A tryptophan, set among leucine and methionine side chains, marks a hydrophobic patch on the target, an AbiV family abortive infection protein from Amycolatopsis. A 67-residue minibinder covers this patch with helix 1 and reaches neighboring surfaces with a loop and helix 3. Nothing here has been made or assayed: structures and binding effects alike are computed.

Target sequence: MAQRTSALTPEQARAFGEAALANAAALLDDAKILLDHHKWARACALAALAAEEYGKFQLCKQVAISPPADWSTFWHALKTHDPKIRAWSGELLDSMQPPGGGGEDAWNRARDVMTIPNSTFAKAVTGSKMSAFYADWDDLSGQPLIPGDRVNEHLARNMVNAASRVVRQNDPALKR

Starting binder: MITEREAILLAGKFEDMLETGDEDLEKMKEIIEKLREFGENPNVEWEYFIDFAQIADVAEEELEEIA

Structure prediction before any mutation:
């Protein structure tokens, strides 16, 4: 596939980012409908997709502020999970207040290591998405793994609610 | 049981041990247990979009590879 190199002006990048943020919110609205119908795995899967759209919003924000010399890097990041998850994770962790009383170094270290490519955190986020969408095979048990058996109500509600809080804190109507 | 903020710190500590290679297997097992307990507790609402039970599963697989 040909490498995409289209450059965006800051205004175009902001518009793309706002579209991604709006799409994240729409996915979470759909996820809430699925929760109401006890479709736990599907609701959780849409929350994971919304988190990736939020990561897209963050990447767009970054390039609007600091345009890259090589735009192919930006477009590559948009088509892969890890850069979007790192963008989302970085802002999430930046928005948290560290514990007081000398815990700031440990907190900053935890934040830094959780954003490392292929970290335990990055693998877990990918695993949660795959578990919520796709049938798989468990070599140890010799049995299929299906999303409905892996995602329960508690997981689905927490994932949808937590993603909704992150997306809503960036809603212009709520930030007045 | 630990808080969500403590779970974040412990996950970071586990990852730091993996990155530096300065592994304390007993401490790593203890971290996995605490993350799993937090993430699987049906009475806990999460503030952040982080599935600590899934982190515990991945961490356990990684621990088995170095043990």
């Amino acid at each position: 596939m040909a490498q995409r190199t289209s450059a965006l002006t800051p205004e175009q990048a902001r518009a793309f980012g706002e579209a991604a943020l709006a799409n994240a919110a729409a996915l979470l609205d759909d996820a809430k409908i699925l929760l109401d119908h006890h479709k736990w795995a599907r609701a959780c899967a849409l929350a994971a997709l919304a988190a990736e759209e939020y990561g897209k919003f963050q990447l767009c924000k970054q390039v609007a502020i600091s345009p890259p010399a090589d735009w192919s890097t930006f477009w590559h990041a948009l088509k892969t999970h890890d850069p979007k998850i790192r963008a989302w994770s970085g802002e999430l962790l930046d928005s948290m207040q560290p514990p007081g009383g000398g815990g700031e170094d440990a907190w900053n270290r935890a934040r830094d290591v959780m954003t490392i490519p292929n970290s335990t955190f990055a693998k877990a986020v990918t695993g949660s998405k795959m578990s919520a969408f796709y049938a798989d095979w468990d070599d140890l048990s010799g049995q299929p793994l299906i999303p409905g058996d892996r995602v329960n109500e508690h997981l689905a509600r927490n994932m949808v609610n937590a993603a909704s809080r992150v997306v809503r804190q960036n809603d212009p109507a709520l930030k007045r | 049981m630990i808080t969500e903020r403590e779970a974040i710190l412990l996950a970071g500590k586990f990852e730091d041990m993996l990155e530096t290679g300065d592994e304390d297997l007993e401490k790593m097992k203890e971290i996995i247990e605490k993350l799993r307990e937090f993430g699987e507790n049906p009475n806990v609402e999460w503030e952040y979009f982080i599935d600590f039970a899934q982190i515990a599963d991945v961490a356990e697989e990684e621990l088995e590879e170095i043990a």

The starting binder is the first lead. All mutations are in the binder, and residues numbered above 67, including that tryptophan, W107, belong to the target.

## Candidate 1: D16E and E47D

D16 on helix 1 forms a salt bridge with target R109, and the backbone of loop residue E47 hydrogen-bonds to R165. The pair ranks about level with the current lead and is not kept. E16 only grazes V113, and D47 brushes A162 and R165. Binder E19 also loses its bridge to R109, suggesting that this arginine is dispensable.

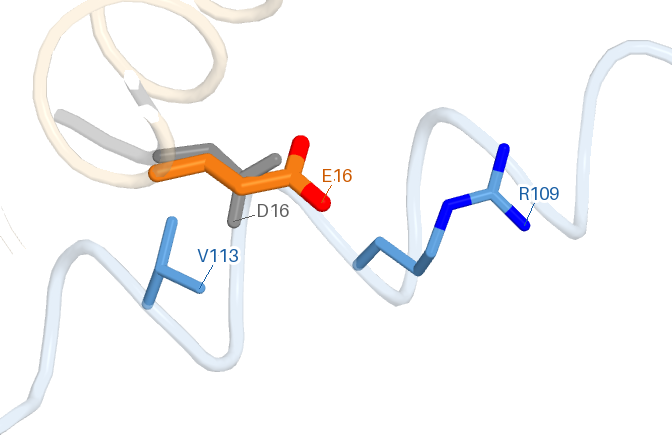
D16E near target R109 and V113, with the old side chain gray, the new one orange and target residues blue. In every panel, a dashed line is a polar contact in that particular model; some don't hold up in repeat predictions, and the text doesn't count them.

## Candidate 2: D16E and W46N

D16E returns alongside a mutation of loop residue W46, which lies against target L155, N158 and M159. The combination is computed to be favorable and becomes the current lead. N46 keeps only slight contact with N158, while binder E4, A11 and F14 gain packing on M96, M114 and T120. Shedding the bulky ring may let helix 1 settle, though neither mutation is tested alone.

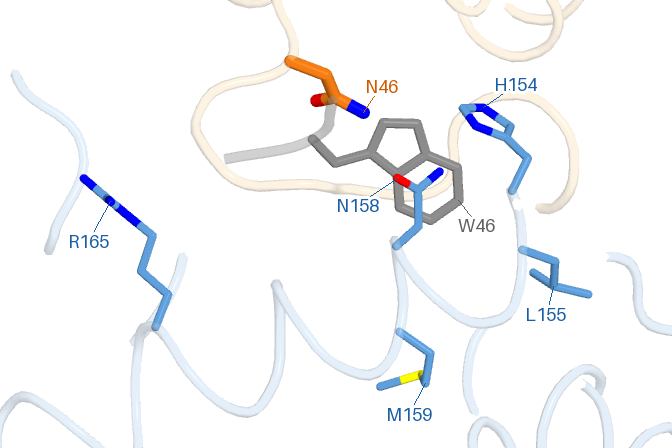
W46N near target L155, N158 and M159.

## Candidate 3: I8V

I8 on helix 1 sits against target M96, W107 and M114. Valine is predicted to stabilize the complex and is carried forward. V8 retains M96 and W107 and trades M114 for L93. One carbon shorter but still branched and nonpolar, it probably fits the patch more comfortably.

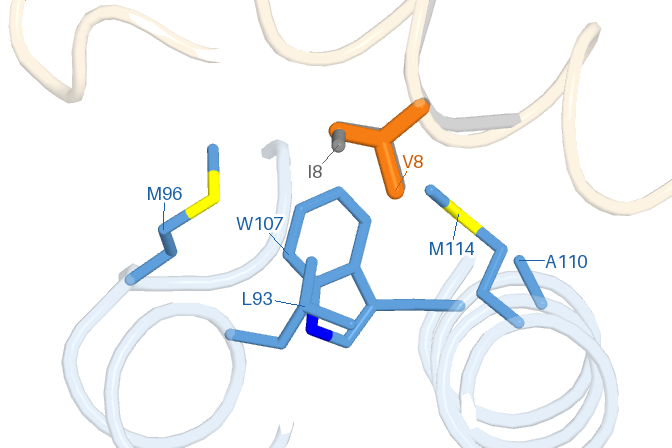
I8V among target L93, M96, W107 and M114.

## Candidate 4: D51E and I55M

Loop residue D51 skims target S128 and L155, while I55 on helix 3 rests on F121. The calculation strongly disfavors the pair. E51 reaches L155 and M159, and M55 adds M114 and A124, but binder V8 loses L93 and I50 loses L92. The longer side chains may disturb packing elsewhere.

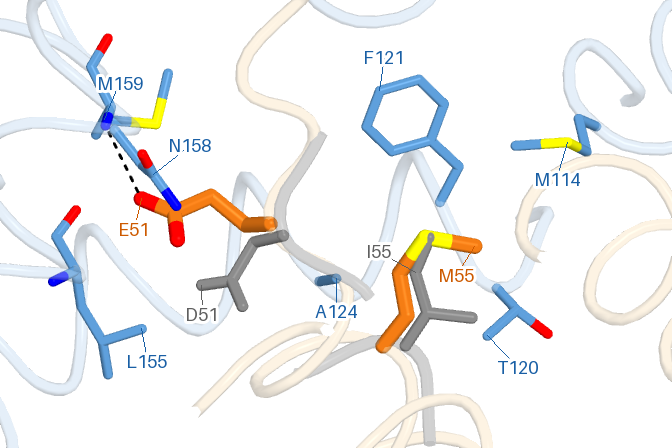
I55M and D51E near target M114, F121, L155 and M159.

## Candidate 5: F49V and V58I

F49 in the loop covers target N158, N161 and A162, and V58 on helix 3 meets T120, K123 and A124. This candidate ranks far worse. I58 keeps the same partners, whereas V49 holds only N158. Lost aromatic coverage is the likelier cause, although the effects are not separated.

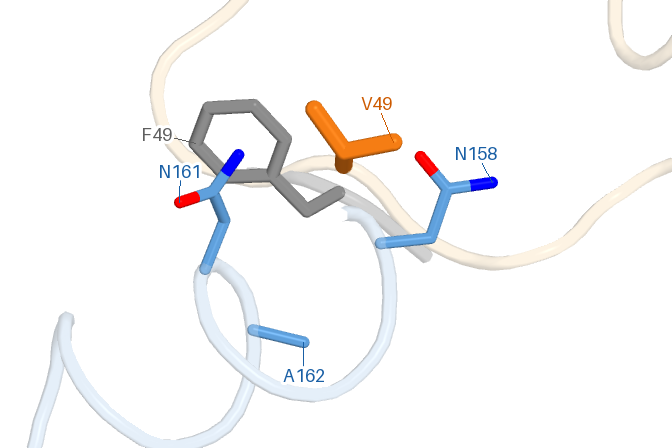
F49V beside target N158, N161 and A162.

## Candidate 6: G12F and P42H

G12 on helix 1 lightly contacts target A110, V113 and M114, and loop residue P42 grazes H154. The mutations are computed to be highly unfavorable, and no reliable binding pose emerges. A ring may not fit where glycine faces the target, or the loop may need proline's rigidity.

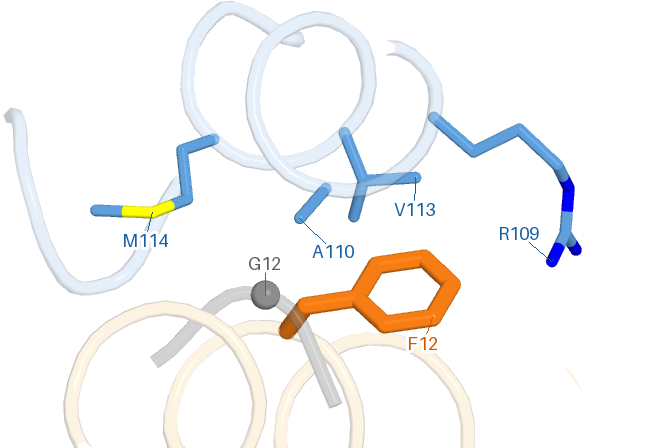
G12F facing target A110, V113 and M114.

## Candidate 7: L18I and I55R

L18 on helix 1 just reaches target T120, and I55 leans on F121. The pair ranks far below the current lead, with the binder's placement left uncertain. Putting a charge against a nonpolar ring's surroundings is a plausible cost, though I18 could contribute.

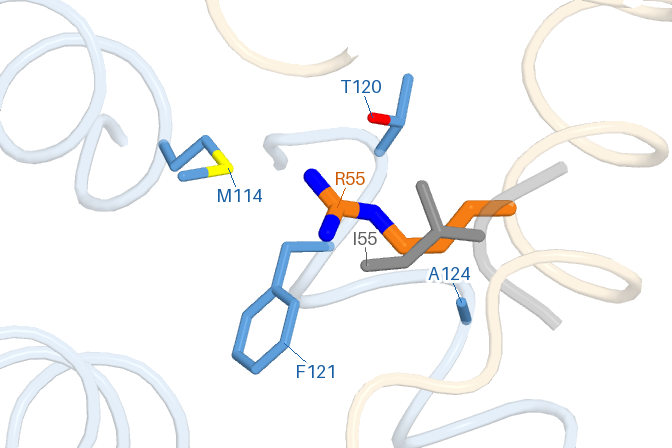
I55R near target M114, F121 and A124.

## Candidate 8: E45S

Loop residue E45 has no persistent target partner. Serine is disfavored by the calculation. S45 has no partner either, and although binder E19 gains I116, the contacts do not explain the result.

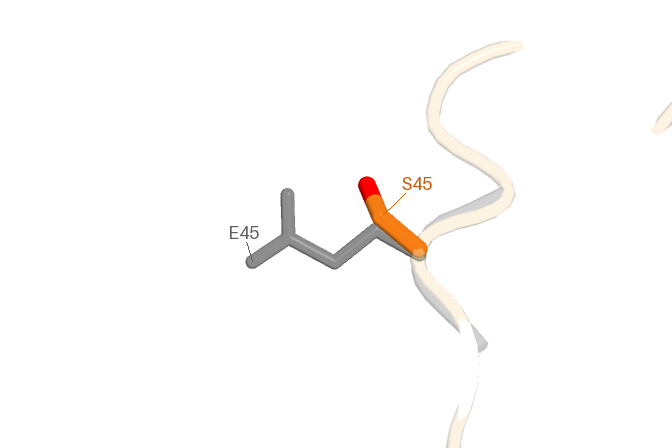
E45S, with no target residue close enough to draw.

## Candidate 9: V8R and F49L

V8 nestles against target L93, M96 and W107, while F49 spans N158, N161 and A162. Together the mutations are predicted to destabilize the complex greatly. R8 hydrogen-bonds to the Q97 backbone but loses L93, and L49 trades N158 for L92 and R165. A charge in the hydrophobic patch and the missing ring are both suspects.

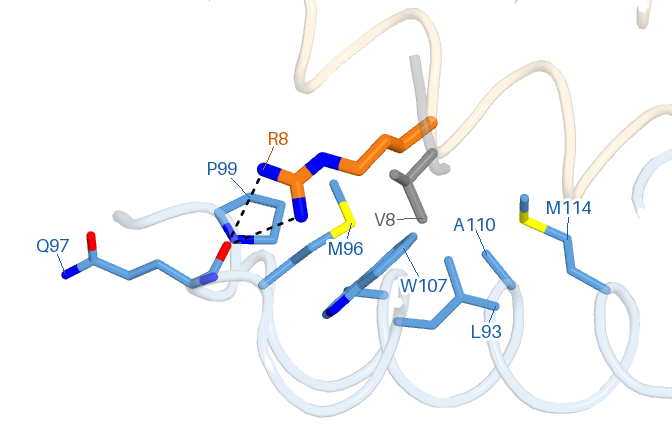
V8R near target L93, M96, Q97 and W107.

## Candidate 10: E15F and Y48V

E15 on helix 1 lies along target V113, I116 and S119 and hydrogen-bonds to T120. Loop residue Y48 contacts L92 and M96 and hydrogen-bonds to R165 and the S95 backbone. The candidate ranks much worse and yields no trustworthy pose. Both replacements lack polar side-chain groups, so either could remove an anchor.

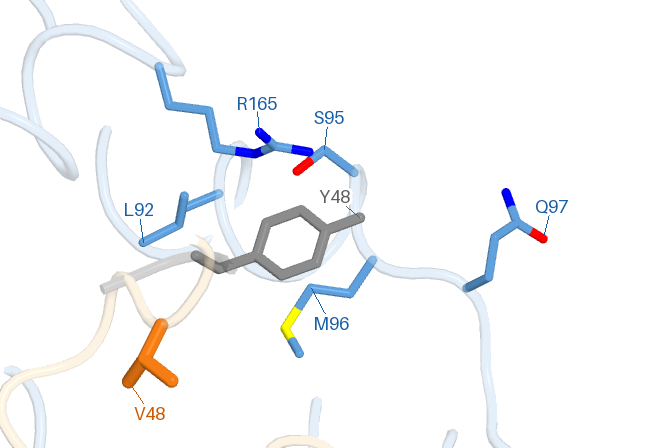
Y48V laid onto the earlier design's pose, near target L92, S95, M96 and R165.

## Candidate 11: N46G

N46 makes only glancing contact with target N158. Glycine is computed to be unfavorable. G46 has no lasting contact, and binder V8 slips off M96. Extra loop flexibility may be responsible.

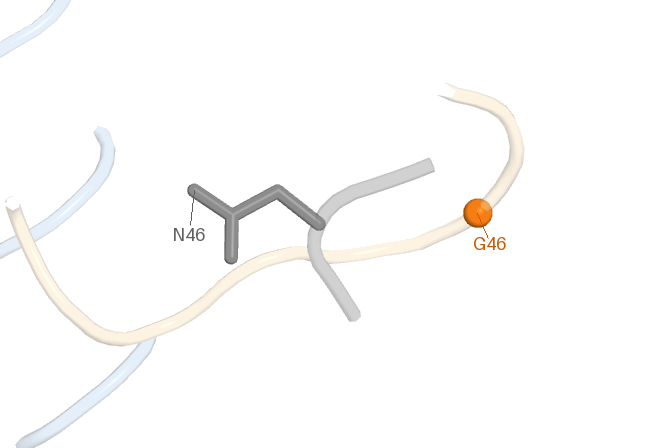
N46G, with the old binder laid onto the new pose and no target residue near enough to draw.

## Candidate 12: Y48Q

Y48 combines packing on target L92 and M96 with hydrogen bonds to S95 and R165. On its own, glutamine is predicted to destabilize the complex severely. Q48 loses those partners and makes only a backbone hydrogen bond to N161. Polarity alone seems unable to replace a ring carrying a hydroxyl.

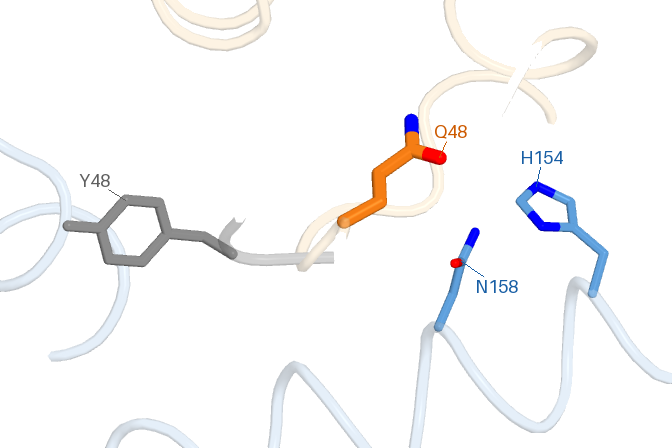
Y48Q, with the old binder laid onto the new pose, near target H154 and N158.

## Candidate 13: L9W

L9 on helix 1 touches target A106 and W107. The tryptophan variant ranks worse. W9 keeps A106 but loses W107, perhaps because its rigid ring cannot fit where leucine does.

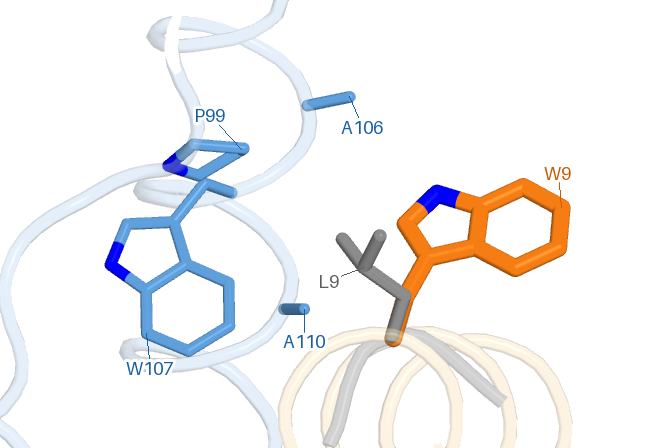
L9W beside target A106 and W107.

## Candidate 14: E15Q and N46A

E15 hydrogen-bonds to target T120, and N46 brushes N158. The calculation disfavors the pair. Q15 preserves glutamate's contacts and A46 still grazes N158, so local contacts explain little. Given the glycine result, the loop may prefer asparagine at 46.

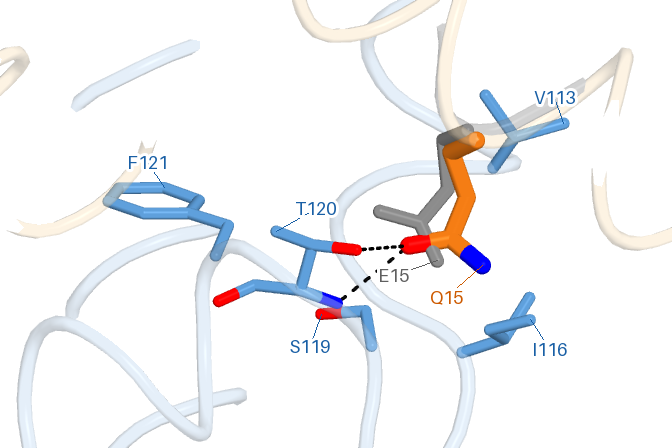
E15Q near target V113, I116, S119 and T120.

## Candidate 15: E4Q and L18T

On helix 1, E4 rests on target M96 and L18 skims T120. These mutations are computed to be unfavorable. Q4 keeps M96, while T18 has no stable contact. Threonine's poorer helix propensity could matter, but neither mutation is isolated.

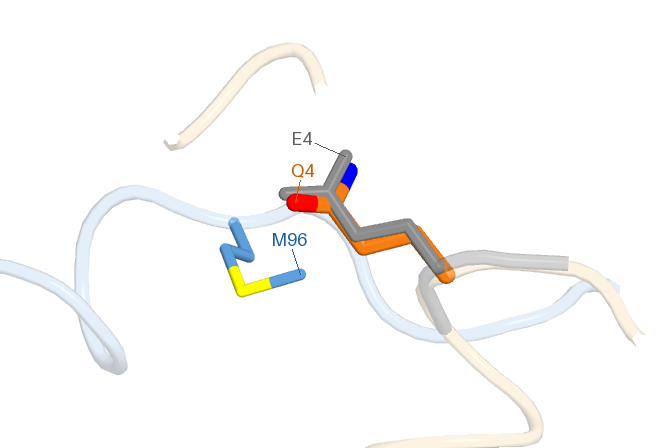
E4Q beside target M96.

## Candidate 16: E15Q and E47K

E15 holds target T120 through hydrogen bonds, and E47 forms a salt bridge with R165 in the current lead. The pair is favored by the calculation, and both mutations are kept. Q15 maintains those hydrogen bonds, K47 only brushes R165, and binder E19 and E62 gain I116 and T120. Reducing the acidic binder's negative charge may help. Since E15Q also appears in a disfavored pair, it cannot be credited alone.

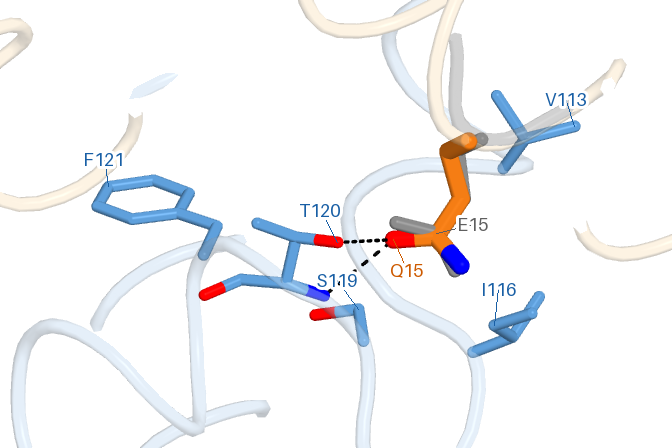
E15Q among target V113, I116, S119 and T120.

## Candidate 17: Q15Y

Q15 packs along target V113, I116 and S119 while hydrogen-bonding to T120. Tyrosine ranks far worse. Y15 retains the packing but loses the hydrogen bonds, which suggests that this position needs a flexible polar group that can meet T120.

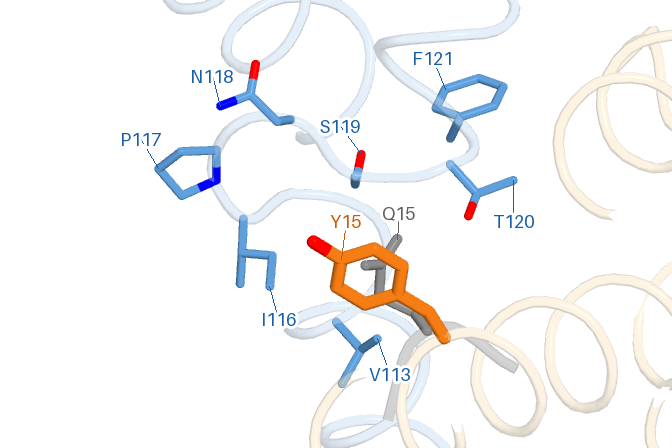
Q15Y near target V113, I116, S119 and T120.

## The overall best

Candidate 16 carries I8V, E15Q, D16E, W46N and E47K. It ranks far better than the start, and its predicted interface is confident.

Final binder: MITEREAVLLAGKFQEMLETGDEDLEKMKEIIEKLREFGENPNVENKYFIDFAQIADVAEEELEEIA

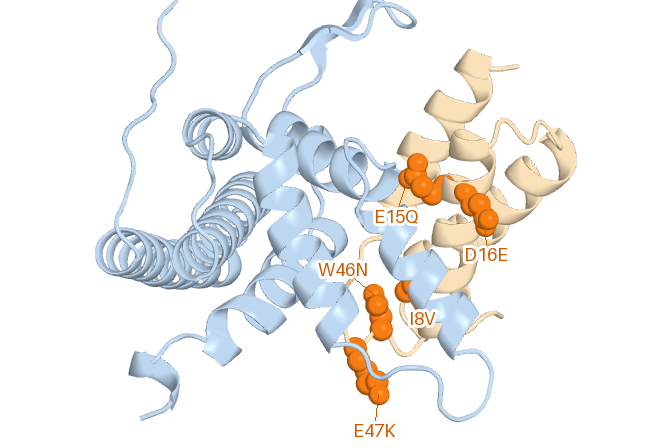
The final complex, with the target pale blue, the binder pale orange and side chains that differ from the start as orange spheres.

## What this target wants

On helix 1, the predictions favor modest aliphatic side chains against target W107: valine at binder position 8 and leucine at 9. Position 15 suits glutamine or glutamate, which can hydrogen-bond to T120.

In the loop, they favor tyrosine at 48, joining the L92 and M96 surface to S95 and R165. Phenylalanine at 49 and asparagine at 46 belong to the best-ranked designs. Binder I50 and I55 cover target F121, while V58 and E62 meet T120 and K123, with E62 supplying a salt bridge to the lysine.

The calculations argue against tryptophan at 9, tyrosine at 15, glutamine at 48, glycine at 46 and serine at 45. Arginine at 8 or 55, bulk at 12 and smaller residues at 49 also look risky, though they appear only in pairs. Salt bridges from 16 to R109 and from 47 to R165 seem optional, and extra contacts alone do not ensure better predicted binding.